Mutations in a minibinder designed against a Chitinophagaceae response regulator

The target, a response regulator from Chitinophagaceae or possibly one domain of it: MPRNILYVEDNQDAIAFFSRVVNKLGDYNFVTREDGTSAISLLEEKKDFTPEMILLDINLPGMNGFEILQYVRSKTAYKHVPVIMFTSSDDNGDVRKSYEYGANAYLIKPDSLQSLKEVLQDTFNFWLKHNVA

The starting binder, a helical design of 65 residues: MTLAEKKERFKEAMGVVIGRYAGSQYMKSLVEMYNEMQKMNEEELLEFLDEKLENYEEMKEEILQ

Modelled complex:
């Protein structure tokens, strides 16, 4: 059964690489949003898409990934949804802040499609395959 | 500490460790260990966590330094 993923990312190349890899993995539905406002609108609209995992870039226009993380964690409806920071930032301050704000994992974007496939497969296998526990 | 509390602390630590090592060759070992943990009954799980929890919390703390 396909598992629903929300990816919040404004960089079109990053979105394209993500889409290419995730479509090849199969068994996942995903929706992308390019800013915090549109991501929050999706989460509030109660439509047919309910995310089972949220991936957040930190560096977004306007509302950044930390602000979106804080929003998601403020909602009882998303209390148990894995929120994964997925970003090019390797700053230890960003890593610590992410976990402090309730992120479930922090992934630094790899620089090849093969590495991206391995990173996402491992992440999805852990968080979506075993999230019942 | 209760079993439920040990499980929650272990899951938190593993999330940090897995975020650090996703895509690496070490990741296969981590996933295999976690999969075996999911098959354990309560007595087995308590023994496993009594053995492993501290090590993975130390790894978490080192990553978050």
């Amino acid at each position: 059964m396909p598992r629903n993923i929300l990816y919040v990312e404004d960089n079109q190349d990053a979105i394209a690489f993500f889409s290419r890899v995730v479509n090849k993995l199969g068994d996942y539905n995903f929706v992308t949003r390019e800013d915090g406002t549109s991501a929050i609108s999706l989460l509030e609209e109660k439509k047919d898409f309910t995310p089972e995992m949220i991936l957040l870039d930190i560096n977004l226009p306007g509302m950044n990934g930390f602000e979106i993380l804080q929003y998601v964690r403020s909602k009882t409806a998303y209390k148990h949804v894995p929120v994964i920071m997925f970003t090019s930032s390797d700053d230890n301050g960003d890593v610590r802040k992410s976990y402090e704000y309730g992120a479930n994992a922090y992934l630094i974007k790899p620089d090849s499609l093969q590495s991206l496939k391995e990173v996402l497969q491992d992440t999805f296998n852990f968080w979506l395959k075993h999230n019942v526990a | 500490m209760t079993l439920a509390e040990k499980k929650e602390r272990f899951k938190e630590a593993m999330g940090v460790v897995i975020g650090r090592y996703a895509g690496s060759q070490y990741m296969k070992s981590l996933v295999e260990m976690y999969n075996e943990m999911q098959k354990m009954n309560e007595e087995e799980l308590l023994e496993f966590l009594d053995e492993k929890l501290e090590n993975y919390e130390e790894m978490k703390e080192e990553i978050l330094q």

The site takes in a helical stretch of the target bearing Glu118, Val119, Asp122, Asn125, Phe126 and Trp127, the loop residue His130, strand residues Tyr106 and Leu107, and another helical stretch with Arg96 and Tyr99. Below, numbers up to 65 belong to the binder and higher ones to the target. Structures and binding effects alike come from evaluating modelled interfaces, and none is measured.

At the start, binder Met14, Ile18 and Tyr34 gather around target Phe126, with Tyr34 and Asn35 reaching His130. Val16 and Leu64 lie against Tyr99, Ala22 against Val119, and Met27 against Asp122. The backbones of Gly23 and Gln65 hydrogen-bond to Asp122 and Arg96, respectively. Each round is compared with the reference, the best design up to that point.

Round 1 is Tyr21Phe, and the predicted effect is a tighter hold on the target. Neither ring at this first-helix position makes steady contact with the target, so removing the hydroxyl presumably acts indirectly. Elsewhere, binder Lys11 settles against Phe126 and Trp127, and Lys28 forms a salt bridge with Asp122, while the Gly23 hydrogen bond is lost. This variant becomes the reference.

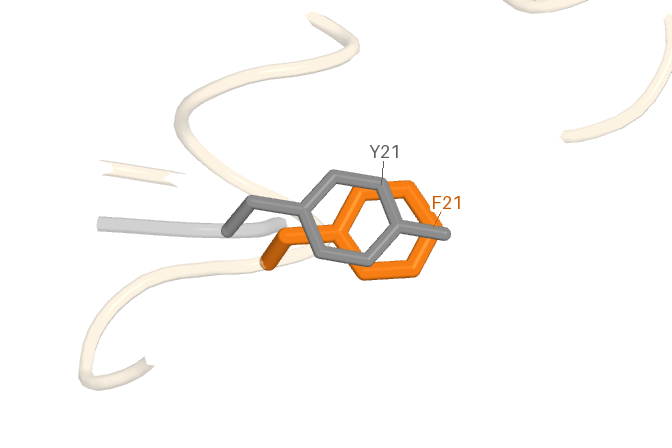
Tyr21Phe, with the old side chain gray and the new one orange; target residues, blue in the close-ups, are too distant to be drawn here. Throughout, dashed lines are the polar contacts of just the one model drawn; the text counts only contacts that most of the models share.

Should Arg20Tyr/Val31Thr be adopted in round 2, the target is expected to be held far more weakly. In the reference, Arg20 grazes Tyr106, and Val31, in the second helix, rests against Asp122, Asn125 and Phe126. The variant cannot be placed reliably on the target. Threonine keeps valine's shape but puts a hydroxyl near an aromatic ring, a possible cost that cannot be separated from the change at 20. Both are dropped.

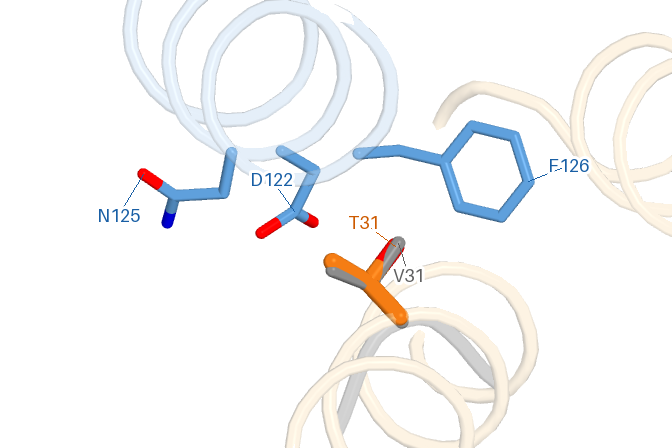
Val31Thr with target Asp122, Asn125 and Phe126.

With Lys28Pro/Tyr34Ala, in round 3, the modelled binder appears to bind less tightly. Proline gives up the salt bridge to Asp122 and may strain the second helix. Ala34 still touches Phe126, and now His130, but offers much less surface than tyrosine. Lys11 leaves Phe126, and Val31 leaves Asp122 and Asn125, although the Gly23 hydrogen bond returns. Either mutation could be responsible, and neither is kept.

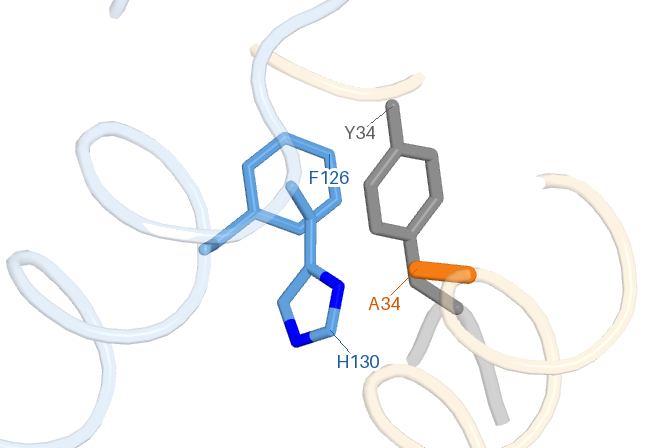
Tyr34Ala with target Phe126 and His130.

The variant in round 4 is Val31Ile, and the computed verdict is strongly destabilizing for binding. Isoleucine retains contact with Asp122 but loses Asn125 and Phe126. The extra carbon may be hard to accommodate among the present neighbours, which include Met27 one helical turn away. The reference stands.

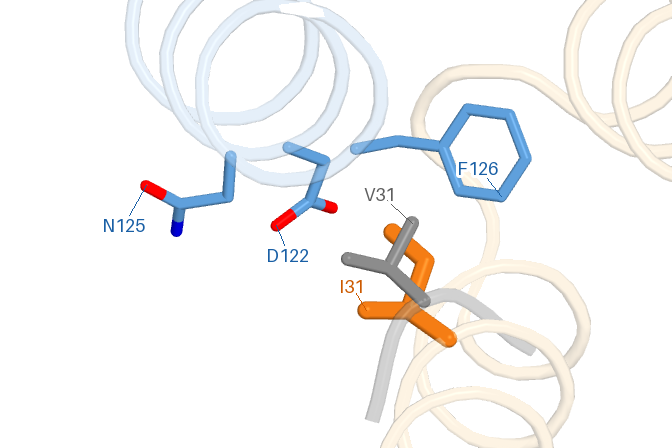
Val31Ile with target Asp122, Asn125 and Phe126.

As a variant of the reference, round 5's Val16Asn is predicted to be a far weaker binder. Valine in the first helix meets the ring of Tyr99, whereas the asparagine variant has no dependable bound arrangement. A polar amide is probably a poor substitute for a hydrocarbon against that ring. Valine stays.

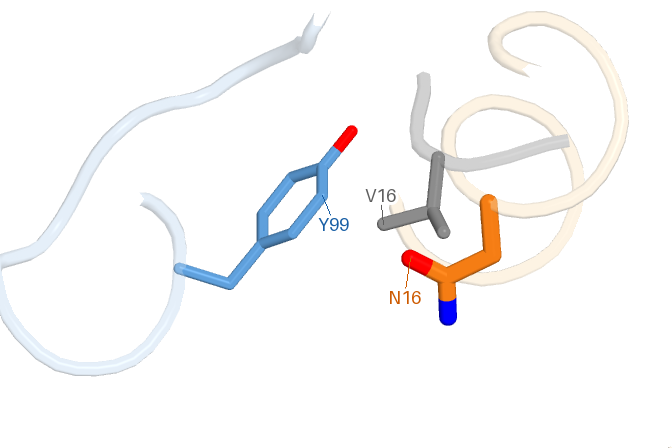
Val16Asn, laid onto the earlier design's pose, with target Tyr99.

Round 6 brings Val16Gln/Val31Asn, and the predicted hold is much looser. The valines contact Tyr99 and the Asp122, Asn125 and Phe126 patch, respectively, and with amides in their place the binder's position becomes uncertain. This fits a preference for nonpolar side chains at both positions, without showing how much each matters. The pair is rejected.

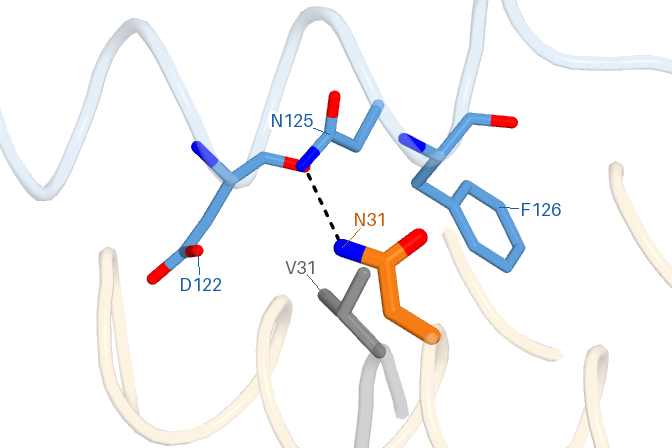
Val31Asn with target Asp122, Asn125 and Phe126.

If Met27Ile/Lys39Arg is adopted in round 7, the target should be held more weakly, according to the prediction. Ile27 touches Asp122 as methionine does, and neither residue at 39 engages the target. Val31 loses Asp122 while Gly23 regains its hydrogen bond. A branched side chain at 27 may disturb the local fit, though the mutations are not tested apart. Neither carries forward.

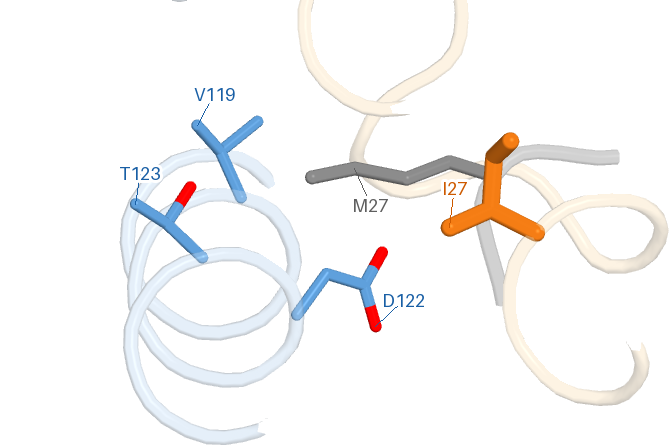
Met27Ile with target Val119, Asp122 and Thr123.

With Lys52Asn, in round 8, the binder appears in the model to bind more tightly. The position is in the third helix and has no steady target contact before or after, so the contacts do not explain the gain. The new reference carries Tyr21Phe/Lys52Asn.

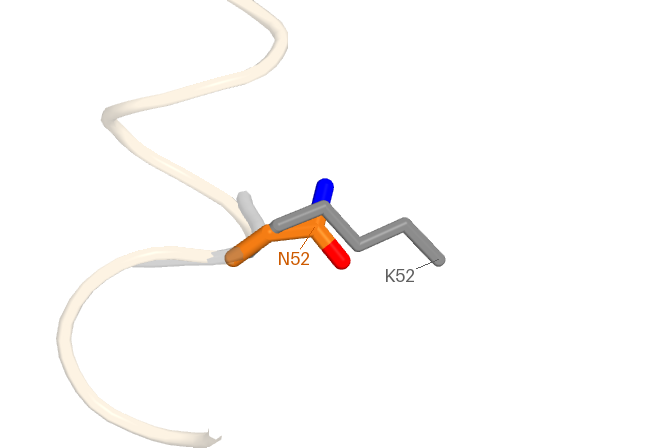
Lys52Asn, with no target residue near enough to draw.

For round 9's variant, Met27Ala/Glu36Asn, the computed verdict is destabilizing for binding. Alanine only brushes Asp122, where methionine makes fuller contact, and position 36 stays clear of the target. The Gly23 hydrogen bond reappears, but Val31 loses Phe126. Shrinking residue 27 may leave space unfilled, or Asn36 may weaken the helix. The reference is unchanged.

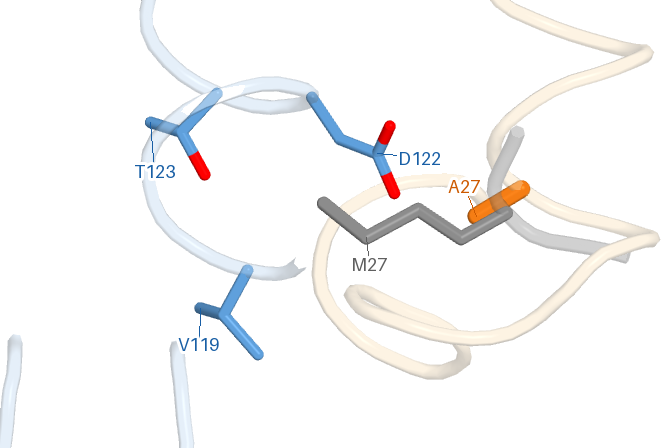
Met27Ala with target Val119, Asp122 and Thr123.

Round 10's Met27Ala/Val31Ile is a stronger predicted binder than the reference. Ala27 again only brushes Asp122, and Ile31 touches Asp122 without Asn125 or Phe126. Gly23 recovers its hydrogen bond, and Lys28 adds a salt bridge to Glu118. Each mutation has appeared in a weaker variant, which suggests compensation: the smaller residue at 27 may make room for the larger one a turn away, letting the helix sit better against the acidic patch. The Gly23 bond is unlikely to be the whole reason, since it also returns in rounds 3, 7 and 9. Both mutations join the reference.

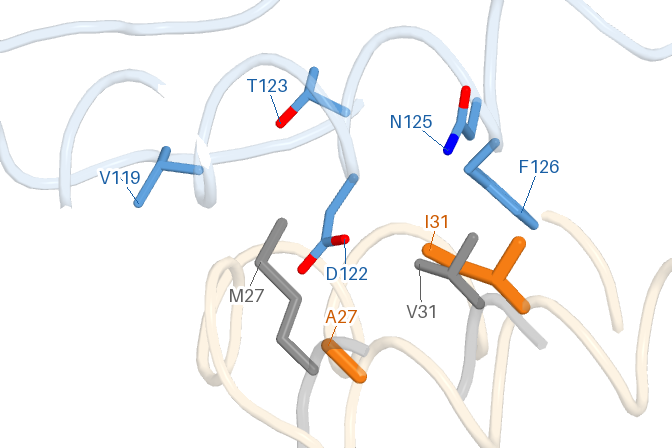
Met27Ala/Val31Ile with target Val119, Asp122, Thr123, Asn125 and Phe126.

Round 11 is Gly19Lys, which greatly loosens the predicted hold. Gly19, in the first helix, lightly touches the target strand at Tyr106 and Leu107, and the lysine variant finds no reliable placement. The helix probably passes too close to the strand to admit a long side chain. Glycine is retained.

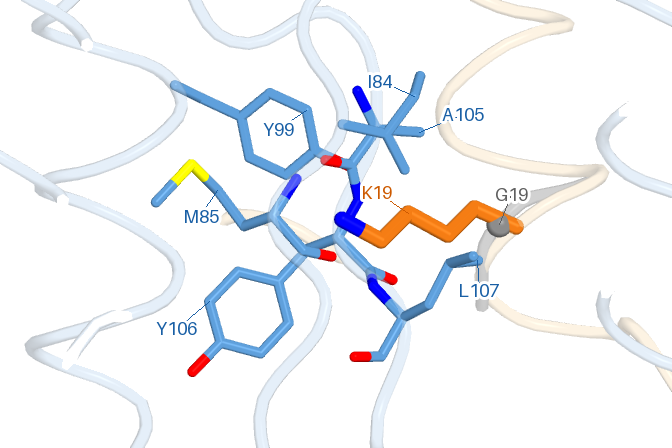
Gly19Lys, laid onto the earlier design's pose, with target residues including Tyr99, Ala105, Tyr106 and Leu107.

Should Gly19Ala/Gly23Asn be adopted in round 12, the target is expected to be held far more weakly. The reference has Gly19 by the strand and Gly23 in the loop, hydrogen-bonded to Asp122; the variant yields no trustworthy complex. Added side chains could crowd either spot, so this does not show whether alanine alone would fit at 19. Both are discarded.

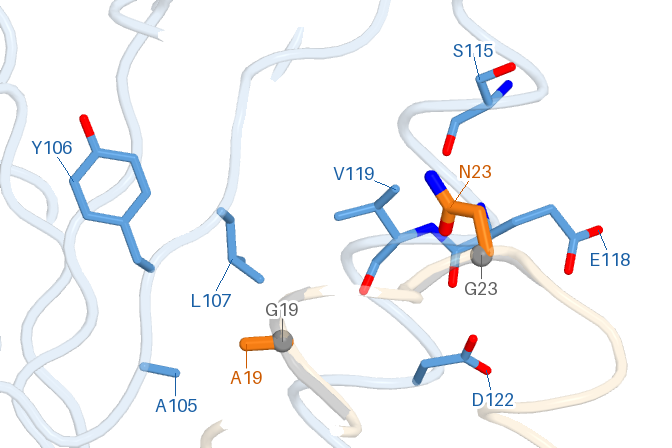
Gly19Ala/Gly23Asn, laid onto the earlier design's pose, with target residues including Tyr106, Leu107, Glu118, Val119 and Asp122.

With Ile18Val, in round 13, the modelled binder appears to bind about as tightly. Valine keeps the contact with Phe126, and Ile31 now reaches that ring too. A slightly smaller branched hydrocarbon seems sufficient here, but with no clear gain the reference keeps isoleucine.

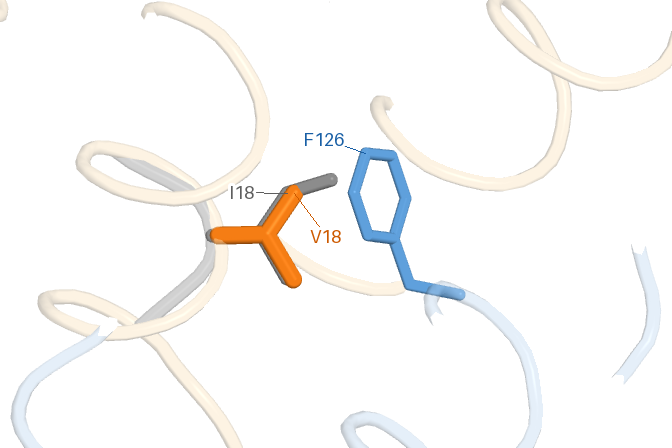
Ile18Val with target Phe126.

Round 14's variant, Gly23Val/Lys28Asn, is computed to be strongly destabilizing for binding. It alters both the glycine that bonds to Asp122 and the lysine that pairs with Glu118 and Asp122, and no convincing bound arrangement remains. Loop crowding and the loss of positive charge are both plausible causes. Neither mutation is kept.

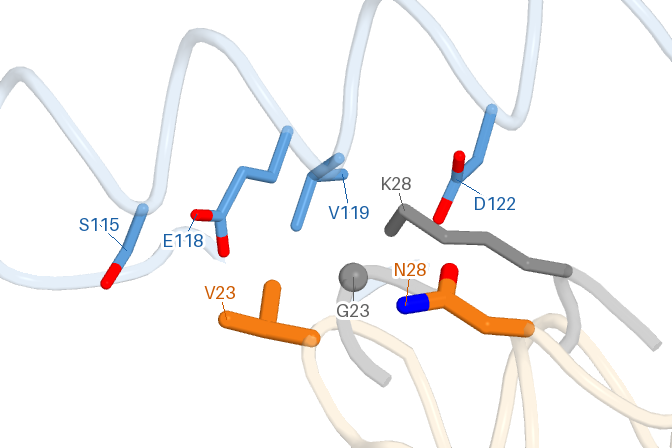
Gly23Val/Lys28Asn with target Ser115, Glu118, Val119 and Asp122.

Ile18Ala, in round 15, makes a far weaker predicted binder than the reference. Alanine loses steady contact with the target, and although Ile31 gains Phe126, that evidently does not compensate. Together with the valine result, this suggests that position 18 needs enough nonpolar bulk to reach the ring. Isoleucine stays.

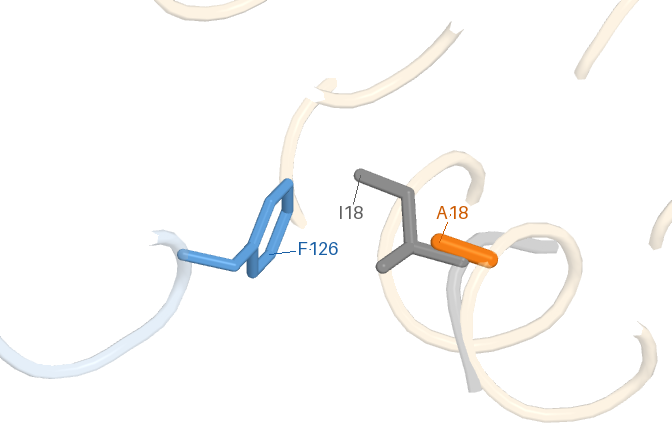
Ile18Ala with target Phe126.

Round 16 is Gly23Glu, and the predicted hold is far looser. The reference's backbone bond to Asp122 gives way to a complex too uncertain to interpret. Glutamate brings negative charge near Glu118 and Asp122, but the neutral replacements also occur in much weaker variants, so lack of room or a need for glycine's flexibility may matter more. The mutation is rejected.

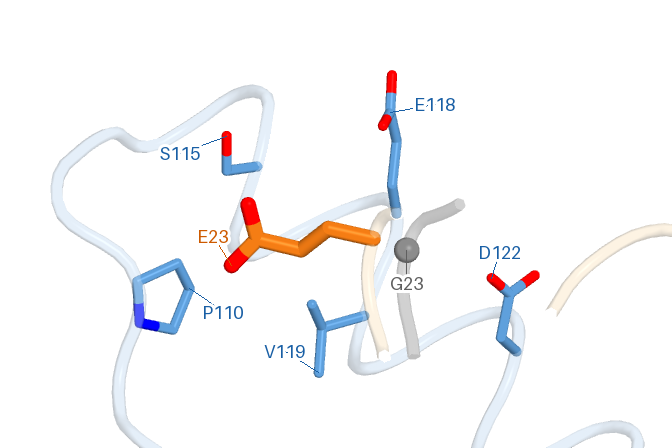
Gly23Glu with target Pro110, Ser115, Glu118, Val119 and Asp122.

Were Ala27Gln/Gln65Arg adopted in round 17, the predicted grip on the target would be much weaker. In the reference, Ala27 skims Asp122 and the terminal Gln65 backbone bonds to Arg96; the variant cannot be positioned with confidence. Glutamine may restore crowding beside Ile31, and arginine may be repelled by Arg96. Their shares are unknown, and both are dropped.

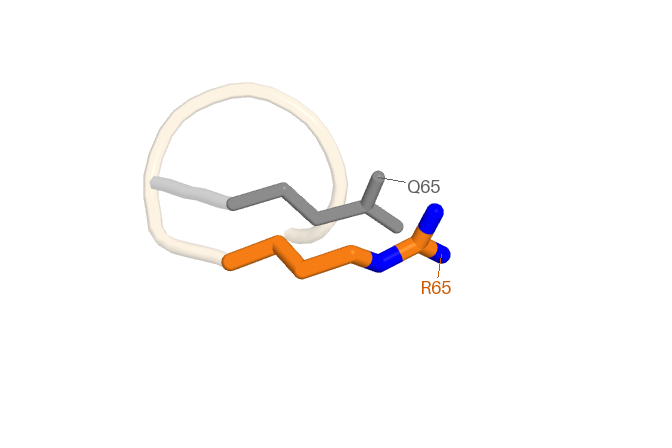
Gln65Arg, with no target residue close enough to be shown.

With Leu3Val/Gly23Lys, in round 18, the binder appears by computation to bind far less tightly. Leu3 has no steady target contact, making the loss of Gly23 at Asp122 the likelier cause, though it is not isolated. Lysine's charge should suit the acidic surroundings, yet the variant has no dependable placement, which again points to space or backbone shape. The reference stands.

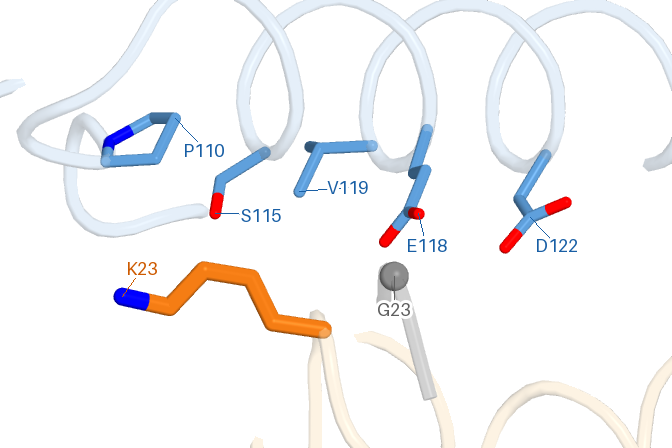
Gly23Lys with target Pro110, Ser115, Glu118, Val119 and Asp122.

The best design overall is that of round 10, carrying Tyr21Phe/Met27Ala/Val31Ile/Lys52Asn. It is predicted to bind far better than the start, with a confidently modelled interface.

Its sequence: MTLAEKKERFKEAMGVVIGRFAGSQYAKSLIEMYNEMQKMNEEELLEFLDENLENYEEMKEEILQ

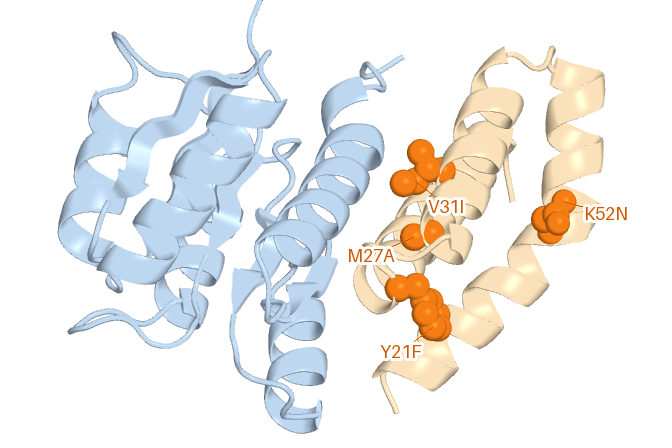
The whole final complex, with the target pale blue, the binder pale orange and the side chains that differ from the start as orange spheres.

The predictions favor a binder that covers the target's exposed aromatic rings with nonpolar surface. Phe126 is met by binder Met14, Ile18, Tyr34 and Lys11, which also reaches Trp127. Position 18 accepts isoleucine or valine, while alanine appears too small. Tyr99 is met by Val16 and Leu64, and amides at 16 are disfavored. Ala22 against Val119 and the Gln65 backbone bond to Arg96 complete this framework.

At the acidic Glu118 and Asp122 patch, the favored design offers a positive Lys28 and the backbone of Gly23. Positions 27 and 31 are best chosen together: Ala27 with Ile31 is favored, Ile31 beside Met27 is strongly disfavored, and polar residues at 31 occur only in much weaker predicted binders. Glycine is the safest choice at both 19 and 23, since every variant replacing either fares far worse. Away from the contacts, Phe21 and Asn52 each improve predicted binding for reasons that remain unclear.